The site on YciA, a bacterial acyl-CoA thioester hydrolase, poses a mixed chemical problem. It spreads across a loop, several strands and part of a helix, where hydrophobic side chains lie among charged groups and backbone amides. An antibody must cover the former while compensating the latter for any water it displaces.

Target sequence: MNEFEQEDPIPQGDLALQITALPRETNGFGDIYGGWLVAQMDLAGTAMASRIAGGRVATVAIDRMAFLVPVAVGAQLSFYTQTVAVGRSSVRLLVEVWSDDPLTSEWRKVTEAVFVFVAIDASGRTRPLATRA

Starting antibody Fv: VH: QVQLQQSDAELVKPGASVKISCKASGYNFKGGFIHWVKQKPEQGLEWIGYIFPGNGKTKYNEKFKGKATLTADKSSSTAYMQLNSLTSEDSAVYFCKMFGSYYWGQGTTLTVSS VL: DIVMTQSQKFMSTSLGNRVSVTCKASQNINYQLAWFQQKPGQSPKTLIYSASIRFSGVPDRFTGSGSGTDFTLTINNVQSEDLAEYFCQQYYSHQLTFGGGTKLEIK

Structure prediction before any mutation:
């Protein structure tokens, strides 16, 4: 890590989704469900992946996910997607989630993961991306 | 629907300063980068810098450090670019835009004339 | 900095023809490339993003292709309203850079 060149903490990728974390999304401890957050990340990634694929996609993997900062109820969440790789039938997207913490007013990265999607045909079988060209 | 509305054209004298505004609507302003771009007649597009309104972080093209100052007012969802010590080389159309492929403002023409 | 090169400054064609505008990046930018159309006195308008995805309202005669370092905008069945300048832009980095532009003329 270059200490002098340490990057400012800013989102990577295109702004794809913005939502507020509502009380109905909490677990039994009053914290926002990690699973709900993953579902929103998948929705944001699916929207981009389906456009790249020109049709239906399915999520087949989520590479390494770490929840860096808890999400507070009322937090404003922004989801960013960046295309990392496009294979024969697959799309890999980096999905980052950032929050404006309503208590501290600090902008922080909450989580990130690489989502892997595959293009599928009407029968649900894997298809090449090139069939859209 | 996302919209970026810029302030009106400006005619100013050399040595003056100008502040161009970019009012954003249709999304949560704090989570969207605002980039500024310069276009001189018959020349290409030049990136000036960005501001991330959520935390006020800025980054500038080295060419524009000292020339441009980027700020944002979260309460009005408005980004600003101040240009200082104006010369005829600063005469151009200036655009704000969202990061990536998204929306462009309509442009603000700046004319610096003695 | 990531340099975006459009080697063709001018292109001339006839109505109904197909033209291809090229853009080359100095390093791998994956798919973070956009194409813009700009007519005189207007702001740029987004045609293509993510290298190949048409922006809302863009006719299907505009197609984008490529990845990594080599990108192409193809205009099929060129129409009179396509008389414009076409720019590529990378957004792999928040330090945006643009191609020099390609002016399309219709003879």
């Amino acid at each position: 890590m270059n200490e002098f060149e340490q990057e400012d903490p800013i989102p990577q990728g295109d702004l794809a989704l913005q939502i507020t974390a509502l009380p109905r999304e909490t677990n039994g401890f009053g914290d926002i469900y990690g699973g709900w957050l993953v579902a929103q990340m998948d929705l944001a990634g699916t929207a981009m992946a389906s456009r790249i694929a020109g049709g239906r996609v399915a999520t087949v993997a989520i590479d390494r996910m770490a929840f860096l900062v808890p999400v507070a109820v009322g937090a404003q969440l922004s989801f960013y997607t960046q295309t990392v790789a496009v294979g024969r039938s697959s799309v890999r997207l980096l999905v980052e989630v950032w929050s404006d913490d309503p208590l501290t007013s600090e902008w922080r990265k909450v989580t990130e993961a690489v989502f892997v999607f595959v293009a599928i045909d009407a029968s649900g079988r894997t298809r090449p991306l090139a069939t859209r060209a | 629907q996302v919209q970026l509305q810029q302030s009106d054209a400006e005619l100013v004298k050399p040595g003056a300063s100008v502040k161009i505004s970019c009012k954003a609507s249709g999304y949560n302003f704090k989570g969207g980068f605002i980039h500024w771009v310069k276009q001189k007649p018959e020349q290409g597009l030049e990136w000036i810098g960005y501001i991330f309104p959520g935390n006020g972080k800025t980054k500038y093209n080295e060419k524009f450090k000292g020339k441009a100052t980027l700020t944002a007012d979260k309460s009005s969802s408005t980004a600003y670019m101040q240009l200082n010590s104006l010369t005829s080389e600063d005469s151009a159309v200036y655009f704000c835009k969202m990061f990536g492929s998204y929306y462009w403002g309509q442009g603000t023409t700046l004319t610096v004339s003695s | 900095d990531i340099v975006m090169t459009q080697s063709q400054k001018f292109m001339s064609t006839s109505l109904g023809n197909r033209v291809s505008v090229t853009c080359k990046a100095s390093q791998n930018i994956n798919y973070q490339l956009a194409w813009f159309q700009q007519k005189p006195g207007q702001s740029p308008k987004t045609l293509i993003y993510s290298a190949s995805i048409r922006f809302s309202g863009v006719p299907d005669r505009f197609t984008g292709s490529g990845s990594g370092t080599d990108f192409t905008l193809t205009i099929n069945n060129v129409q009179s309203e396509d008389l414009a300048e076409y720019f590529c832009q990378q957004y792999y980095s928040h330090q945006l850079t643009f191609g020099g532009g390609t002016k399309l003329e219709i003879k």

Structures and outcomes here are computed rather than measured, with each change in binding reflecting how a structure prediction model rates that variant's interface. Numbering is sequential along each chain; antibody residues are marked heavy or light, and all others belong to YciA.

## Variant 1: light 31

This variant puts leucine in place of light Tyr31, which rests against Thr83, Ala85 and Val86 and hydrogen-bonds to the Val86 backbone. It is predicted to bind better than the starting design and becomes the running best. Leucine lies between Ile52 and Val86, while light Asn30 and light Tyr92 gain hydrogen bonds to Thr83 and Gln82, respectively. A smaller hydrophobic residue may let its neighbours settle against the strand.

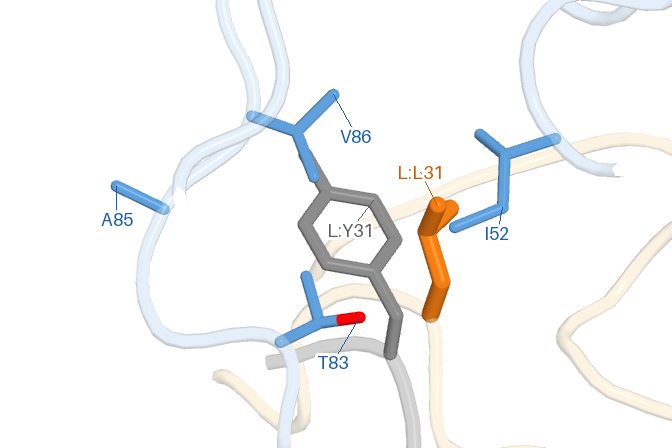
Leucine (orange) in place of light Tyr31 (gray), with target residues Ile52, Thr83, Ala85 and Val86 (blue). Dashes in these pictures mark polar contacts in a single prediction; the text goes by what most predictions agree on, which may be fewer bonds.

## Variant 2: heavy 28 and 30

Tyrosine goes in place of heavy Asn28, which hydrogen-bonds to Gln18 and Gln76, and arginine in place of heavy Lys30, which forms a salt bridge with Asp100 and touches Trp107. Predicted binding is improved, and both mutations are kept. Tyrosine covers Gln76 and Trp107 and hydrogen-bonds to Asp100; arginine preserves the salt bridge and reaches the Ser105 backbone. Fuller pairing around Asp100 probably helps, though neither mutation is tested alone.

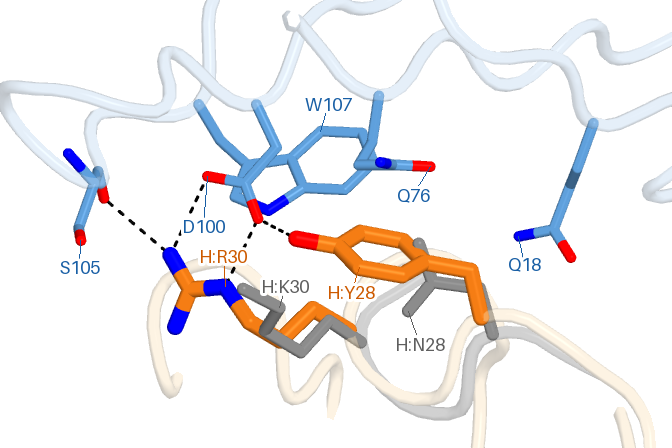
Tyrosine and arginine in place of heavy Asn28 and Lys30, with Gln76, Asp100, Ser105 and Trp107.

## Variant 3: heavy 52, light 50

Asparagine stands in place of heavy Phe52, which contacts Pro11 and Trp107, and histidine in place of light Ser50, which grazes Met48. The pair is predicted to bind far worse and is dropped. Histidine gains contacts with Met48, Ile52 and Thr83, but asparagine loses Pro11. Lost aromatic packing, the cost of burying histidine, or both could be responsible.

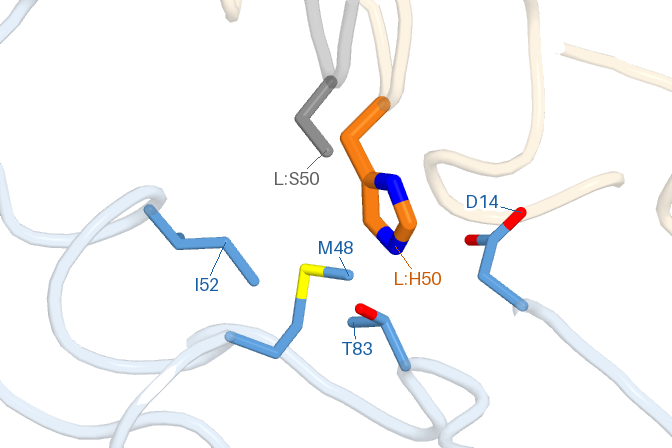
Histidine in place of light Ser50, with Asp14, Met48, Ile52 and Thr83.

## Variant 4: heavy 99 and 100, light 30

The mutations are glutamine in place of heavy Phe99, asparagine in place of heavy Gly100, and tryptophan in place of light Asn30. The old residues respectively cover Gly13, skim Asp14 and hydrogen-bond to the Thr83 backbone. This combination is expected to enhance affinity and becomes the running best.

Glutamine hydrogen-bonds to the Leu15 backbone, and asparagine engages Asp14 through both backbone and side chain. Tryptophan spreads over Val84, Ala85 and Val86 and bonds to the Val84 backbone. Amides plausibly suit the polar groups around Asp14, and an indole the hydrophobic strand, but the credit cannot be divided.

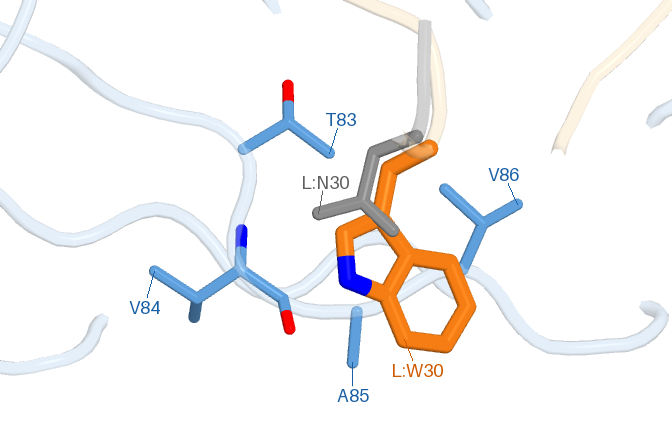
Tryptophan in place of light Asn30, with Thr83 through Val86.

## Variant 5: heavy 54

Tyrosine is put in place of heavy Gly54, which scarcely reaches Trp107. Predicted binding is sharply reduced, so glycine stays. The ring meets Asp100 and Trp107, and the residue bonds to the Ser105 and Trp107 backbones, while heavy Arg30 loses its bond to Ser105. Competition with the arginine, or lost glycine flexibility, may outweigh the added contacts.

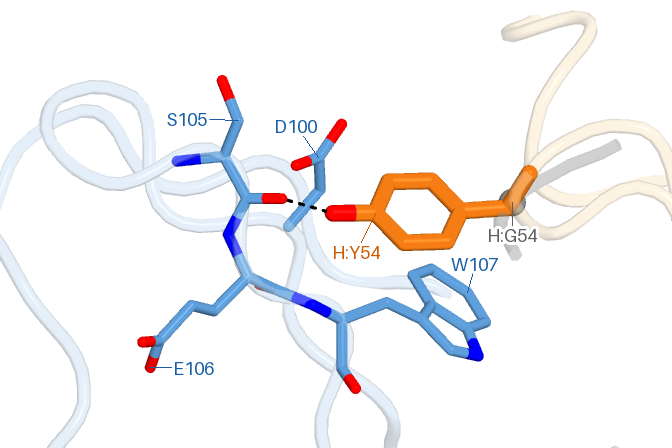
Tyrosine in place of heavy Gly54, with Asp100, Ser105 and Trp107.

## Variant 6: heavy 31, light 53 and 92

Lysine goes in place of heavy Gly31, valine in place of light Ile53, and phenylalanine in place of light Tyr92. The glycine and tyrosine backbones bond to Tyr80 and Gln82, respectively, and the isoleucine lies against Arg51 and Ile52. This is a much poorer predicted binder and is discarded. Its placement is too uncertain for contacts to explain the loss, although lysine might crowd the close approach to Tyr80.

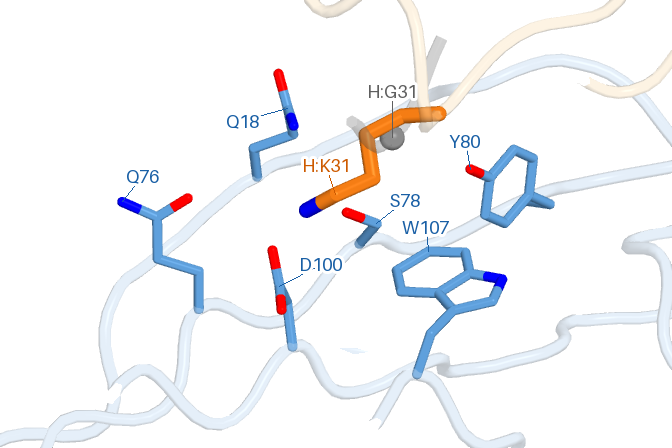
Lysine in place of heavy Gly31, with Gln18, Ser78, Tyr80 and Trp107.

## Variant 7: heavy 102

Leucine stands in place of heavy Tyr102, which only brushes Asp14 and Met48. Predicted binding is essentially unchanged, and the running best keeps tyrosine. Leucine makes no consistent contact, suggesting a peripheral position.

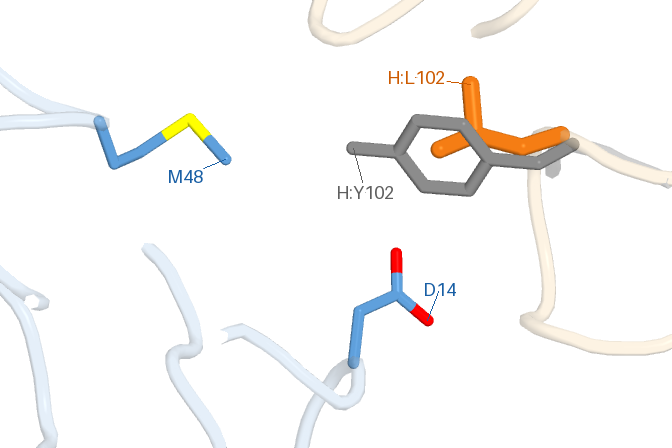
Leucine in place of heavy Tyr102, with Asp14 and Met48.

## Variant 8: heavy 99, light 53 and 91

This variant has tyrosine in place of heavy Gln99, threonine in place of light Ile53, and asparagine in place of light Tyr91. The originals contact Leu15, the Arg51–Ile52 pair and Asp14, respectively. It is predicted to bind much worse and is set aside. Tyrosine meets Asp14 instead of bonding to Leu15, threonine trades helix packing for a bond to the Arg51 backbone, and asparagine hardly reaches Asp14. Heavy Asn100 and light Trp30 and Gln32 each lose a hydrogen bond, suggesting a widespread disturbance.

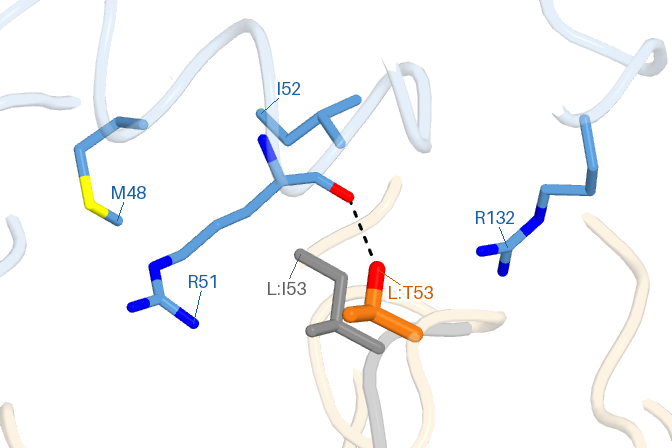
Threonine in place of light Ile53, with Met48, Arg51 and Ile52.

## Variant 9: heavy 52 and 101

Tryptophan goes in place of heavy Phe52, now against Ile10, Pro11 and Trp107, and threonine in place of heavy Ser101, which grazes Asp14. The pair is expected to reduce affinity and is not retained. Tryptophan keeps those partners, adds Trp98 and hydrogen-bonds to Tyr80, while threonine remains marginal. The contacts do not explain the decline.

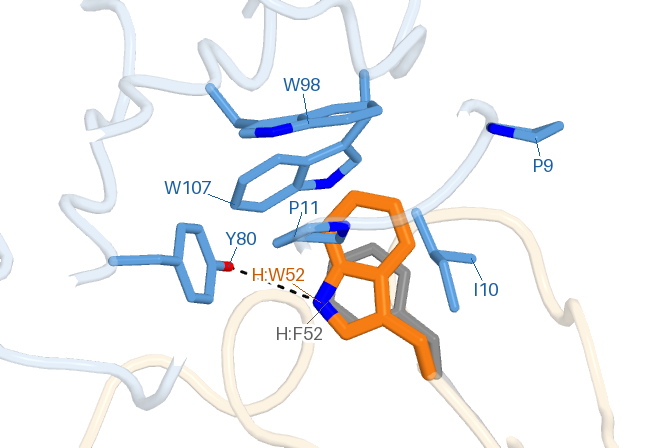
Tryptophan in place of heavy Phe52, with Ile10, Pro11, Tyr80, Trp98 and Trp107.

## Variant 10: heavy 99 and 100, light 30

Histidine in place of heavy Gln99 accompanies two reversions, glycine in place of heavy Asn100 and asparagine in place of light Trp30. The outgoing residues hydrogen-bond to Leu15, Asp14 and Val84, respectively. Predicted binding is reduced, and the running best stands. Both heavy positions keep only glancing contacts, and asparagine bonds to the Thr83 backbone without replacing the indole's packing. Together these losses probably account for the result.

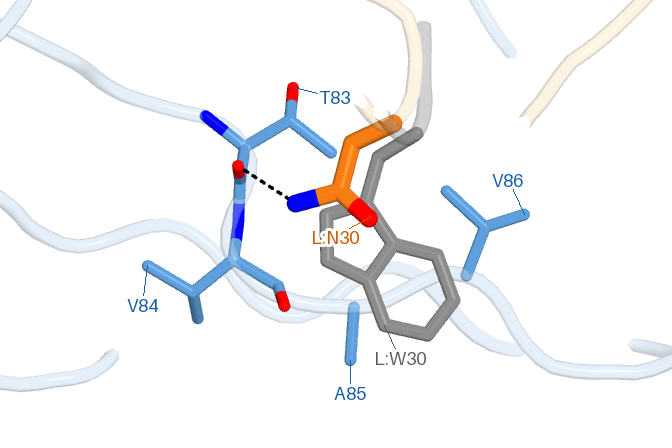
Asparagine in place of light Trp30, with Thr83 through Val86.

## Variant 11: heavy 27, 28 and 30

Leucine is put in place of heavy Tyr27, which skims Gln18, and phenylalanine in place of both heavy Tyr28 and Arg30, the polar partners of Asp100. The result is a far poorer predicted binder and is rejected. The new rings find Gln18, Gln76 and Trp107, but Asp100 loses its hydrogen bond and salt bridge. Leaving that carboxylate unpaired is a likely cost, though the mutations are not separated.

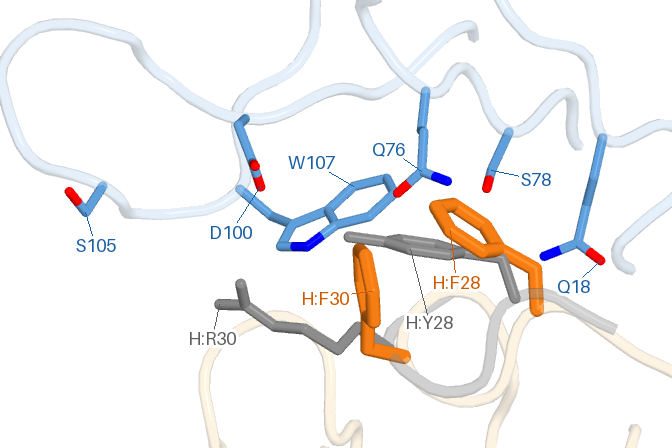
Phenylalanine in place of heavy Tyr28 and Arg30, with Gln18, Gln76, Asp100 and Trp107.

## Variant 12: light 53 and 94

Phenylalanine stands in place of light Ile53, beside Arg51 and Ile52, and asparagine in place of light His94, which bonds to the Pro11 backbone. Predicted binding is greatly reduced, so neither is kept. Both new residues make only faint contact, and hydrogen bonds to Asp14, Leu15 and Val84 disappear elsewhere. A poor fit at either position may shift the antibody.

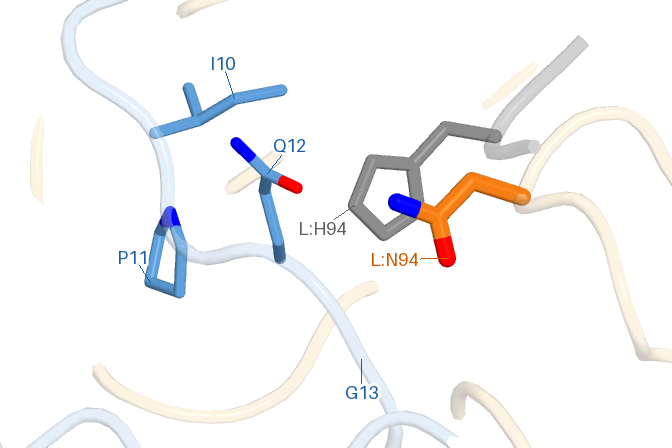
Asparagine in place of light His94, with Ile10 through Gly13.

## Variant 13: light 32

Asparagine goes in place of light Gln32, which rests on Thr83 and bonds to its backbone. The variant is predicted to bind about equally well, and glutamine remains. The shorter amide loses the packing but keeps the hydrogen bond, which may be the more important interaction.

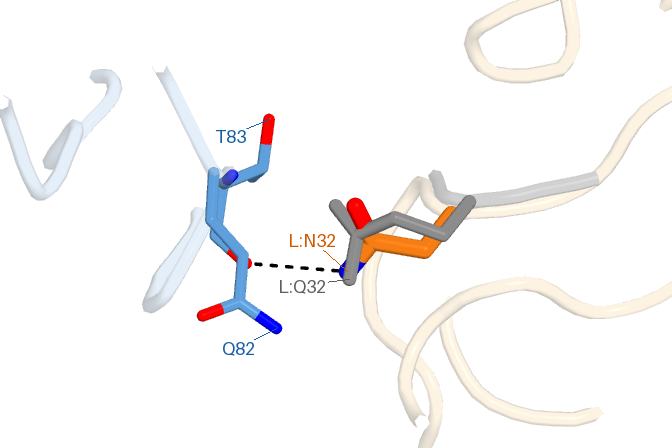
Asparagine in place of light Gln32, with Gln82 and Thr83.

## Variant 14: heavy 27 and 55

Asparagine is put in place of heavy Tyr27, at the fringe of Gln18, and serine in place of heavy Asn55, which bonds to the Pro9 backbone. The pair is expected to reduce affinity considerably and is dropped. Asparagine stays marginal, serine loses the Pro9 bond, and heavy Tyr28 loses its bonds to Gln18 and Asp100. Heavy Tyr27 may support its loop's shape, although it is never mutated alone.

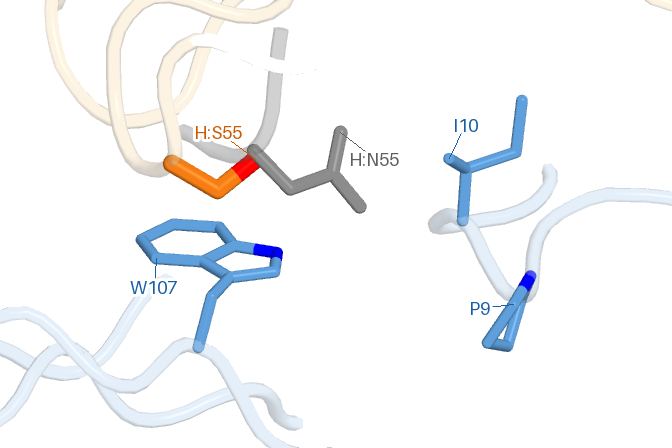
Serine in place of heavy Asn55, with Pro9, Ile10 and Trp107.

## The resulting design

Variant 4 is the overall best and is predicted to bind far better than the start, with a confidently modelled interface. It carries the mutations of variants 1, 2 and 4: heavy Tyr28, Arg30, Gln99 and Asn100, and light Trp30 and Leu31.

Final sequence: VH: QVQLQQSDAELVKPGASVKISCKASGYYFRGGFIHWVKQKPEQGLEWIGYIFPGNGKTKYNEKFKGKATLTADKSSSTAYMQLNSLTSEDSAVYFCKMQNSYYWGQGTTLTVSS VL: DIVMTQSQKFMSTSLGNRVSVTCKASQNIWLQLAWFQQKPGQSPKTLIYSASIRFSGVPDRFTGSGSGTDFTLTINNVQSEDLAEYFCQQYYSHQLTFGGGTKLEIK

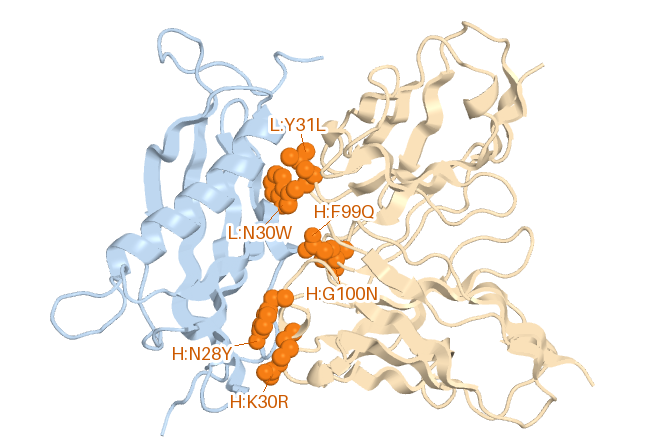
The final complex, with YciA pale blue, the antibody pale orange and the mutated side chains as orange spheres.

At the acidic sites, the predictions favor polar partners: a hydroxyl-bearing ring at heavy 28 and a cation at heavy 30 for Asp100, and amides at heavy 100 and 99 for Asp14 and the adjacent Leu15 backbone. Along Thr83 to Val86, they favor an indole at light 30, an aliphatic residue at light 31 and an amide of either length at light 32. The best design also keeps heavy Phe33, Tyr50 and Phe52 around Ile10, light Ile53 on the helix, and heavy Asn55 and light His94 bonded to the target loop's backbone.

The predictions argue against bulk at heavy Gly54. Less directly, because the evidence comes from combined mutations, they disfavor enlarging heavy Gly31, replacing heavy Tyr27, heavy Phe52 or light Ile53, and stripping either aspartate of its partners. Extra contacts alone do not ensure better predicted binding, particularly when they displace existing hydrogen bonds.